The target is a siderophore-interacting protein from Clostridium.

Target sequence: MNNKELFKKTESILYNYSMLKAEINNLELELEELENEYEGIGAMVYEERSGATNKISDSVANEIIFKEKEAYKLNKIKRSKEILLTKINNALEVLDENERKIVHYRYLSSKRTWMQVGELLSMDSNYCCNTLRVSTINKLSKMIFPKR

Starting minibinder: QSPFPPGSPAGRRLRYAEEMAADIRQENAPLAETPEEVEEIERIIEVILRAGRSGVDVDVVIDAYYRNFGNENQLAVLEAVLAELEQ

The predicted pose of the binder on its target:
Amino acid sequence: MNNKELFKKTESILYNYSMLKAEINNLELELEELENEYEGIGAMVYEERSGATNKISDSVANEIIFKEKEAYKLNKIKRSKEILLTKINNALEVLDENERKIVHYRYLSSKRTWMQVGELLSMDSNYCCNTLRVSTINKLSKMIFPKR
Amino acid sequence: QSPFPPGSPAGRRLRYAEEMAADIRQENAPLAETPEEVEEIERIIEVILRAGRSGVDVDVVIDAYYRNFGNENQLAVLEAVLAELEQ
Repeated sequence: MNNKELFKKTESILYNYSMLKAEINNLELELEELENEYEGIGAMVYEERSGATNKISDSVANEIIFKEKEAYKLNKIKRSKEILLTKINNALEVLDENERKIVHYRYLSSKRTWMQVGELLSMDSNYCCNTLRVSTINKLSKMIFPKR
Repeated sequence: QSPFPPGSPAGRRLRYAEEMAADIRQENAPLAETPEEVEEIERIIEVILRAGRSGVDVDVVIDAYYRNFGNENQLAVLEAVLAELEQ
């Protein structure tokens, strides 16, 4: 991935920071829902075993396998997103005050214009957009997406 | 000038749209290396400005721009979002 592509990717994940957090939370809720359904299947398995045949139906067994595969898939997706979020948060911890303000006001909150960002930082807006933004995003990109 | 009264909610949205369009042009100037990339940015800017002139919630269009940043279908998504807002 070249420097231009890496820069754009870093901006994209910052613009979507709150979406990433919400996706992780929704995956947690989805996994909780699956666990509740699994407990319902467990009660069904118990009832079938106490019946005349003492056998779990093929339909019940297949449902258990399906739910376990789904939970595994969702956990993998959730963990991948959690790793990315952690990398972002670690990178943000090394920013100085003005770099954090740039990221907060332009990327993480309601999108303020560069004029508004300049006013909030008591800085020239062209400096914020063309110098501070560029250096900050490049710093973050190297931390979040280290070259091998 | 503006089709809306100065200081009105619609007038403030139009001014915001104009400022964000200028920001997007400025942000992309060093990154847009081909005439095709420049043309795509200008088409995106026109969608944003149309949203401002229409008096719709420009923030929804701006959020869609950044949510779809780097995606091939970004312009088409913005046009669809604007069309929905104008309904």

Every structure and binding effect described here, however plausible, is computed rather than measured.

Our first trial swaps binder Asp23 to Phe. The aspartate forms a salt bridge with target Arg106, hydrogen-bonds to the backbone of Trp114 and rests against Thr113. Would this be a step backward?

Prediction: Yes, binding worsens greatly. No reliable bound arrangement emerges. A bulky, uncharged ring can make neither polar bond, which probably explains the loss.

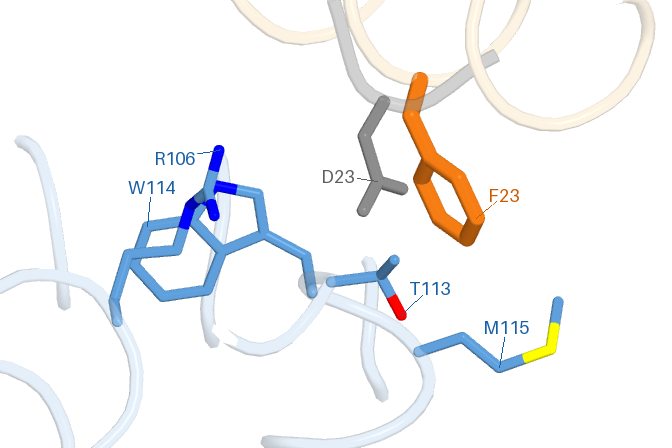
Asp23 to Phe beside target Arg106, Thr113 and Trp114, with the old side chain gray, the new one orange and target residues blue. Only one of the repeated predictions is pictured each time, with dashes for its possible hydrogen bonds; a bond that most other predictions lack is treated as absent in the text.

Next come Glu27 to Tyr, Glu33 to Lys and Tyr66 to Asp. On the target, the glutamates pair with Arg106 and Lys4 respectively, while the tyrosine lies against Tyr15 and Lys111. What's the effect on binding?

Prediction: Negative, strongly so. The complex cannot be modelled with confidence. Losing two acids and an aromatic ring could each hurt, but we cannot divide the blame.

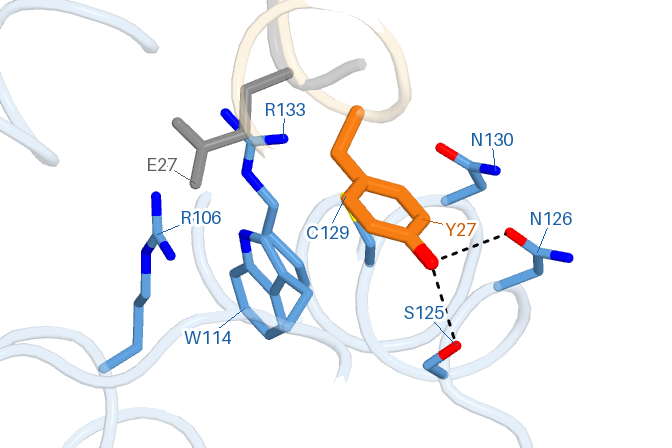
Glu27 to Tyr near target Arg106, Trp114 and Arg133.

Now take Pro3 to Leu, Arg53 to Glu and Phe69 to Ile. Only Phe69, in a loop, steadily touches the target, at Lys8, Glu11 and Ser12. Is this variant an improvement or a regression?

Prediction: An improvement, and all three swaps enter the parent sequence, the best design so far. Ile69 sits against target Lys8 and Tyr15, while binder Tyr16 loses its contacts. Isoleucine may fit better, though the two swaps away from the interface could also contribute.

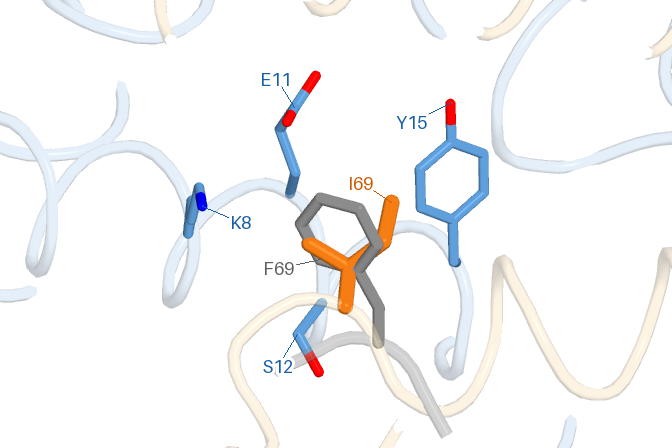
Phe69 to Ile among target Lys8, Glu11, Ser12 and Tyr15.

Consider Asp23 to Glu, Glu27 to Gln and Ile69 to Val. Both acids bind target Arg106 and Trp114, and the isoleucine touches Lys8 and Tyr15. How would you characterise the impact on the bound state?

Prediction: It is destabilised, so the parent sequence stays. Most contacts survive, though Gln27 offers target Arg106 a hydrogen bond in place of a salt bridge, and Val69 adds a backbone bond to Ser12. These differences reveal no clear culprit.

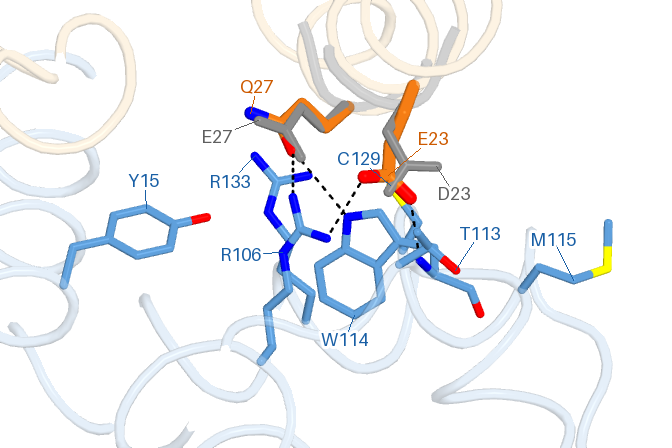
Glu27 to Gln and Asp23 to Glu around target Arg106, Thr113 and Trp114.

Binder Glu33, in a loop, forms a salt bridge with target Lys4. Could I trouble you to judge whether swapping Glu33 to Asp makes a better or a worse binder?

Prediction: A better binder, which becomes the parent sequence. The salt bridge remains, and new hydrogen bonds join binder Gln26 to target Ser125 and binder Glu27 to target Tyr15. The shorter acid may seat the neighbouring helix more favorably.

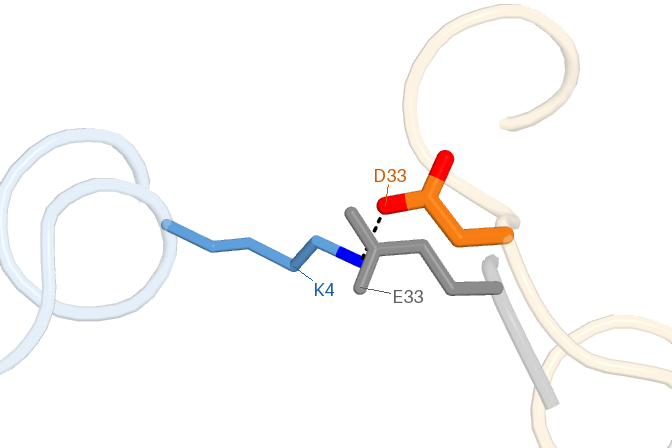
Glu33 to Asp beside target Lys4.

Binder Gln26, on the first helix, now hydrogen-bonds to target Ser125 and Asn126. What happens to binding if we swap Gln26 to Asn?

Prediction: It gets much weaker. Asn26 bonds to target Asn130 instead. The amide is the same, but one carbon less seems to leave it short of its former partners.

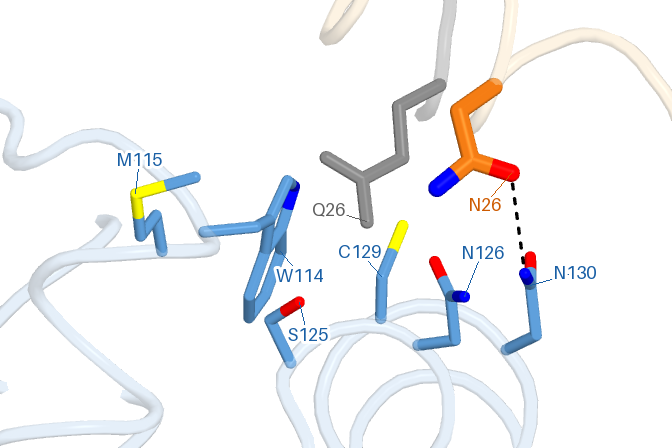
Gln26 to Asn near target Ser125, Asn126 and Asn130.

Binder Arg67, on the third helix, only grazes target Ser12, Asn16 and Met19. Would swapping Arg67 to Gln set us back?

Prediction: Yes, a long way. Gln67 just brushes target Asn16, and binder Tyr66 loses its backbone bond to that residue. Arginine may help position this helix, but its own faint contacts do not explain so large a drop.

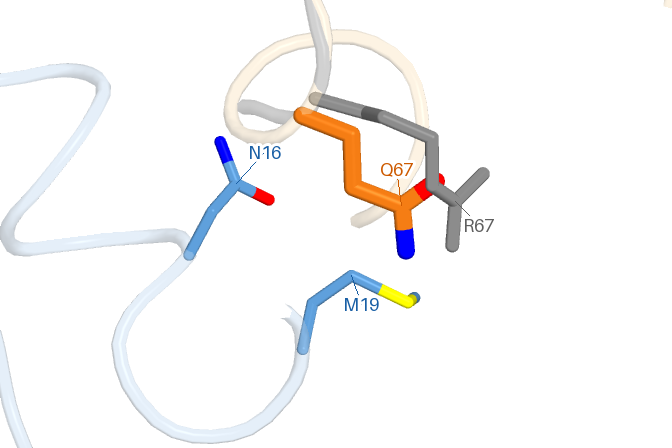
Arg67 to Gln near target Asn16 and Met19.

Try Gln26 to Trp, Glu27 to His and Asp33 to Gln. On the target, Gln26 bonds to Ser125 and Asn126, Glu27 to Tyr15, Arg106 and Trp114, and Asp33 to Lys4. What's the effect?

Prediction: Negative, by a wide margin. Trp26 lies against target Trp114 and Cys129, His27 makes several hydrogen bonds, and Gln33 hardly reaches Lys4. The new contacts apparently cannot offset the lost salt bridges and glutamine bonds.

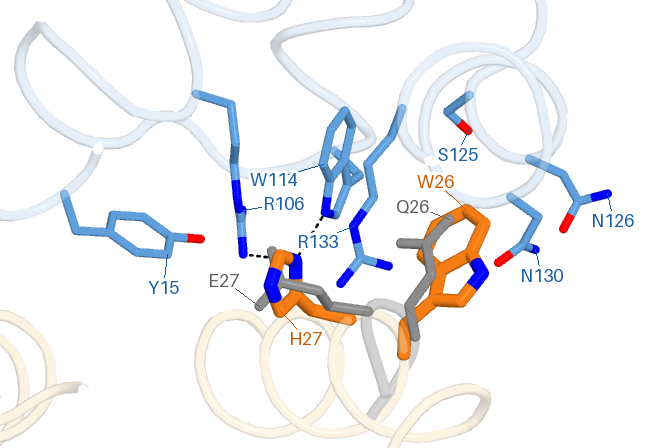
Glu27 to His and Gln26 to Trp near target Arg106, Trp114, Asn126 and Arg133.

This trial combines Asp33 to Glu, Tyr66 to Phe and Ile69 to Leu. Asp33 pairs with target Lys4, Tyr66 hydrogen-bonds to Arg106, and Ile69 touches Lys8, Ser12 and Tyr15. Is this an improvement or a regression over the parent sequence?

Prediction: A large regression. Glu33 scarcely meets target Lys4, Phe66 lacks the hydroxyl for Arg106, and Leu69 shifts toward Glu11. Undoing the earlier gain at position 33 may account for part of the loss.

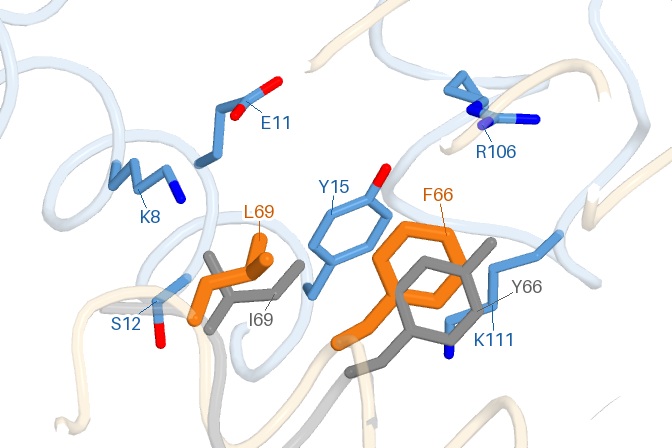
Tyr66 to Phe and Ile69 to Leu near target Glu11, Ser12, Tyr15 and Arg106.

Suppose we swap Gln26 to Met, Ala29 to Gly and Gln74 to Pro. Only Gln26 has steady target partners, Ser125 and Asn126. How does the bound state respond?

Prediction: It is destabilised. Met26 leans on target Asn126 and Cys129 without hydrogen bonds. Glycine and proline also tend to weaken helices, and both land in one, so any of the three could be responsible.

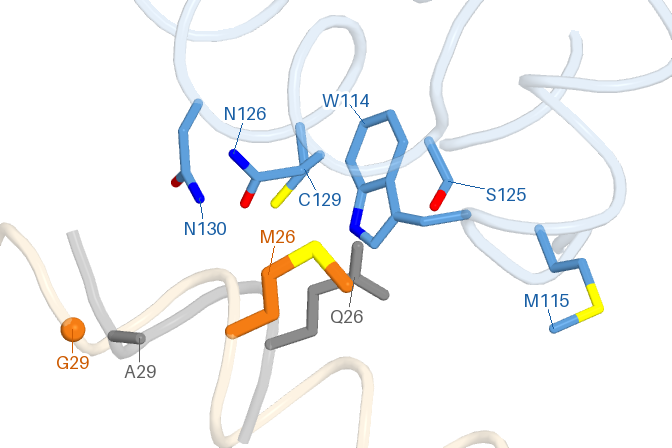
Gln26 to Met and Ala29 to Gly, with target Ser125, Asn126 and Cys129.

Now take Gln26 to Leu, Glu27 to Gly and Leu31 to Arg. The first two carry the polar bonds around target Asn126 and Arg106, while Leu31 touches Phe7 and bonds through its backbone to Lys4. Would you call the result a better or a worse binder?

Prediction: A worse binder. Arg31 keeps the leucine's contacts, but Leu26 only skims the target and Gly27 retains just a backbone bond to Arg133. The thinner contact at positions 26 and 27 is a plausible cause.

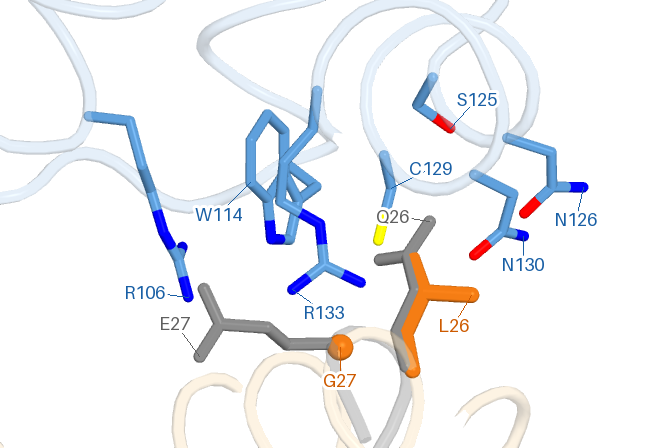
Glu27 to Gly and Gln26 to Leu near target Arg106, Trp114, Asn126 and Arg133.

Binder Glu27 pairs with target Arg106, bonds to Tyr15 and Trp114, and touches Arg133, but also lies near the like-charged Glu11. What happens if we swap Glu27 to Met alone?

Prediction: Binding is roughly unchanged, and the parent sequence stays. Met27 nestles against target Trp114 and Arg133. That packing, with relief from charge repulsion, may compensate for the lost polar bonds, so this salt bridge looks dispensable.

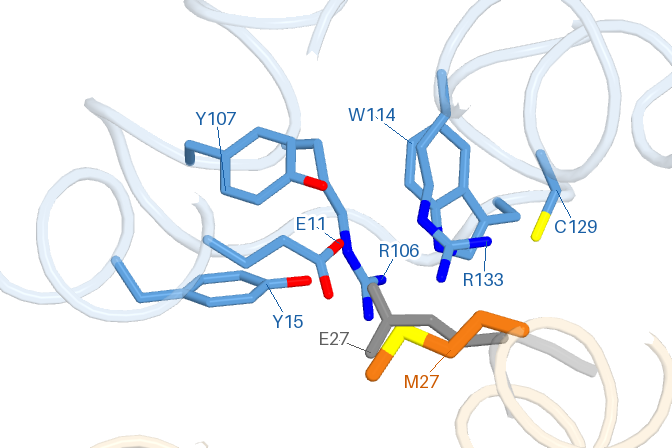
Glu27 to Met among target Glu11, Arg106, Trp114 and Arg133.

Start again from that glutamate, with its bonds to target Tyr15, Arg106 and Trp114. Would Glu27 to Trp be a step backward?

Prediction: Yes, a big one. Trp27 contacts target Trp114, Cys129 and Arg133, but binder Gln26, Pro30 and Tyr66 each lose a contact. Since flexible methionine is tolerated, the rigid bulk probably displaces the binder.

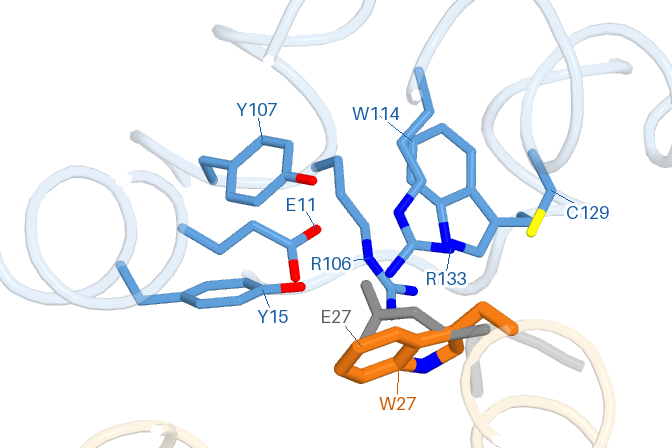
Glu27 to Trp among target Trp114, Cys129 and Arg133.

Binder Leu31 rests on target Phe7 and makes a backbone bond to Lys4. What verdict describes the effect of Leu31 to Met?

Prediction: Negative. Both contacts persist, but the bonds from binder Gln26 and Glu27 to target Ser125 and Tyr15 disappear. Branched leucine may hold this helix in place better than an unbranched chain.

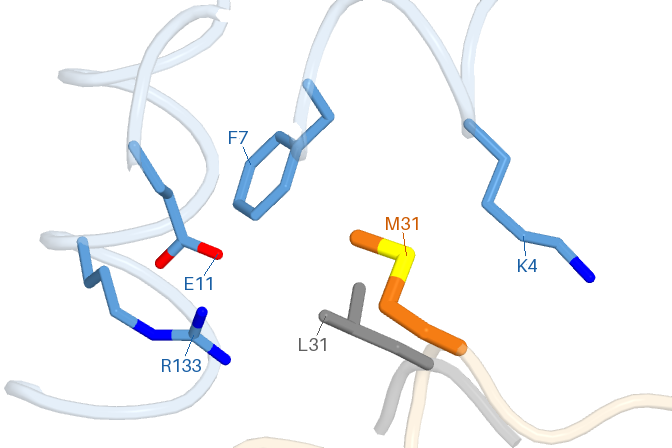
Leu31 to Met beside target Lys4 and Phe7.

Return to binder Gln26 and its hydrogen bonds to target Ser125 and Asn126. Does Gln26 to Tyr bring an improvement or a regression?

Prediction: A large regression. Tyr26 lies against target Trp114 and Cys129 and bonds to the backbone of Asn126, but misses Ser125. As with asparagine, the site seems to need glutamine's particular reach and bonding.

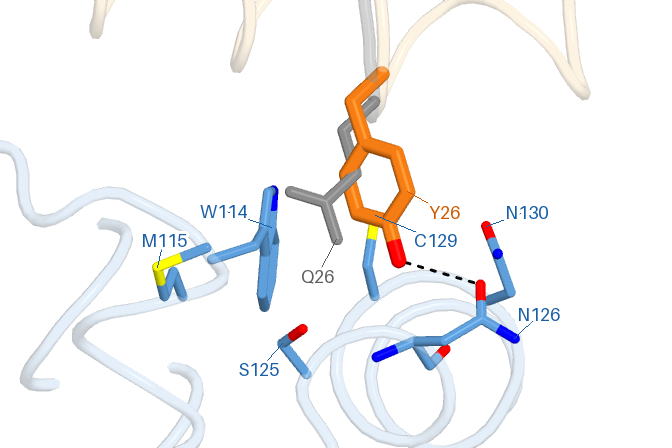
Gln26 to Tyr near target Trp114, Ser125, Asn126 and Cys129.

Binder Glu19, on the first helix, sits against target Thr113. How would you characterise the impact of Glu19 to Gln on the bound state?

Prediction: It is destabilised. Gln19 makes only glancing contact with target Thr113, and binder Pro30 and Tyr66 lose contacts with target Asn130 and Asn16. The charge may matter, although no salt bridge to the target accounts for it.

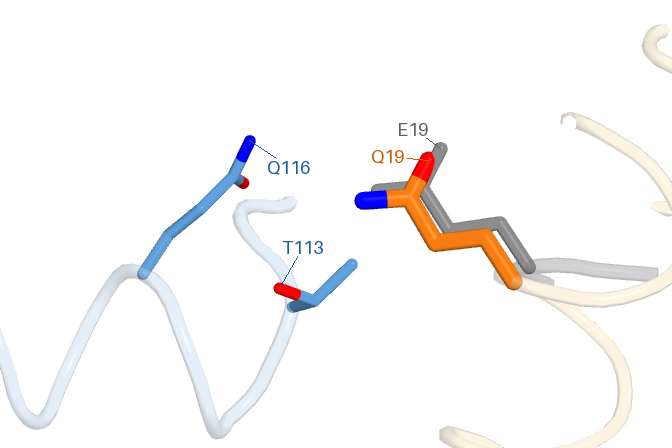
Glu19 to Gln near target Thr113 and Gln116.

The best design overall carries Pro3 to Leu, Arg53 to Glu, Phe69 to Ile and Glu33 to Asp. It is predicted to bind far better than the starting minibinder, with a confidently modelled interface.

Final sequence: QSLFPPGSPAGRRLRYAEEMAADIRQENAPLADTPEEVEEIERIIEVILRAGESGVDVDVVIDAYYRNIGNENQLAVLEAVLAELEQ

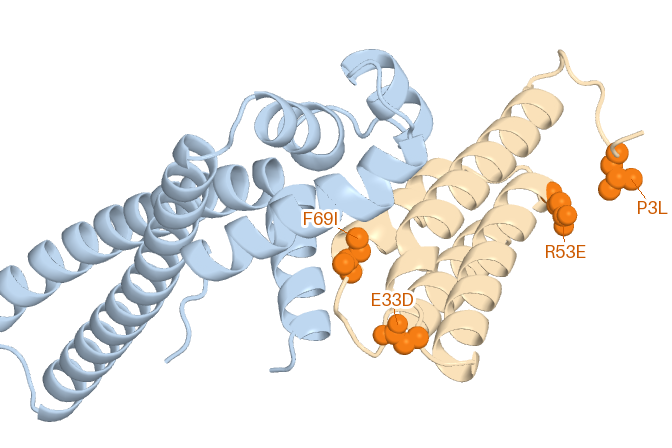
The final complex, with the target pale blue, the binder pale orange and side chains that differ from the start as orange spheres.

So what does this target want? Along the binder's first helix, the predictions favor Asp23 for target Arg106 and the Trp114 backbone, Gln26 for Ser125 and Asn126, Glu19 against Thr113 and Leu31 against Phe7. Position 27 accepts glutamate or methionine. Target Lys4 is met by binder Glu37 and an acid at position 33, preferably aspartate.

Further along the binder, the predictions favor keeping Arg67, along with Tyr66 and Ile69 against target Tyr15, though those two are tested only alongside other swaps. They argue against aromatic rings at binder positions 23, 26 and 27, shortening Gln26, and removing the charge at 19 or 67.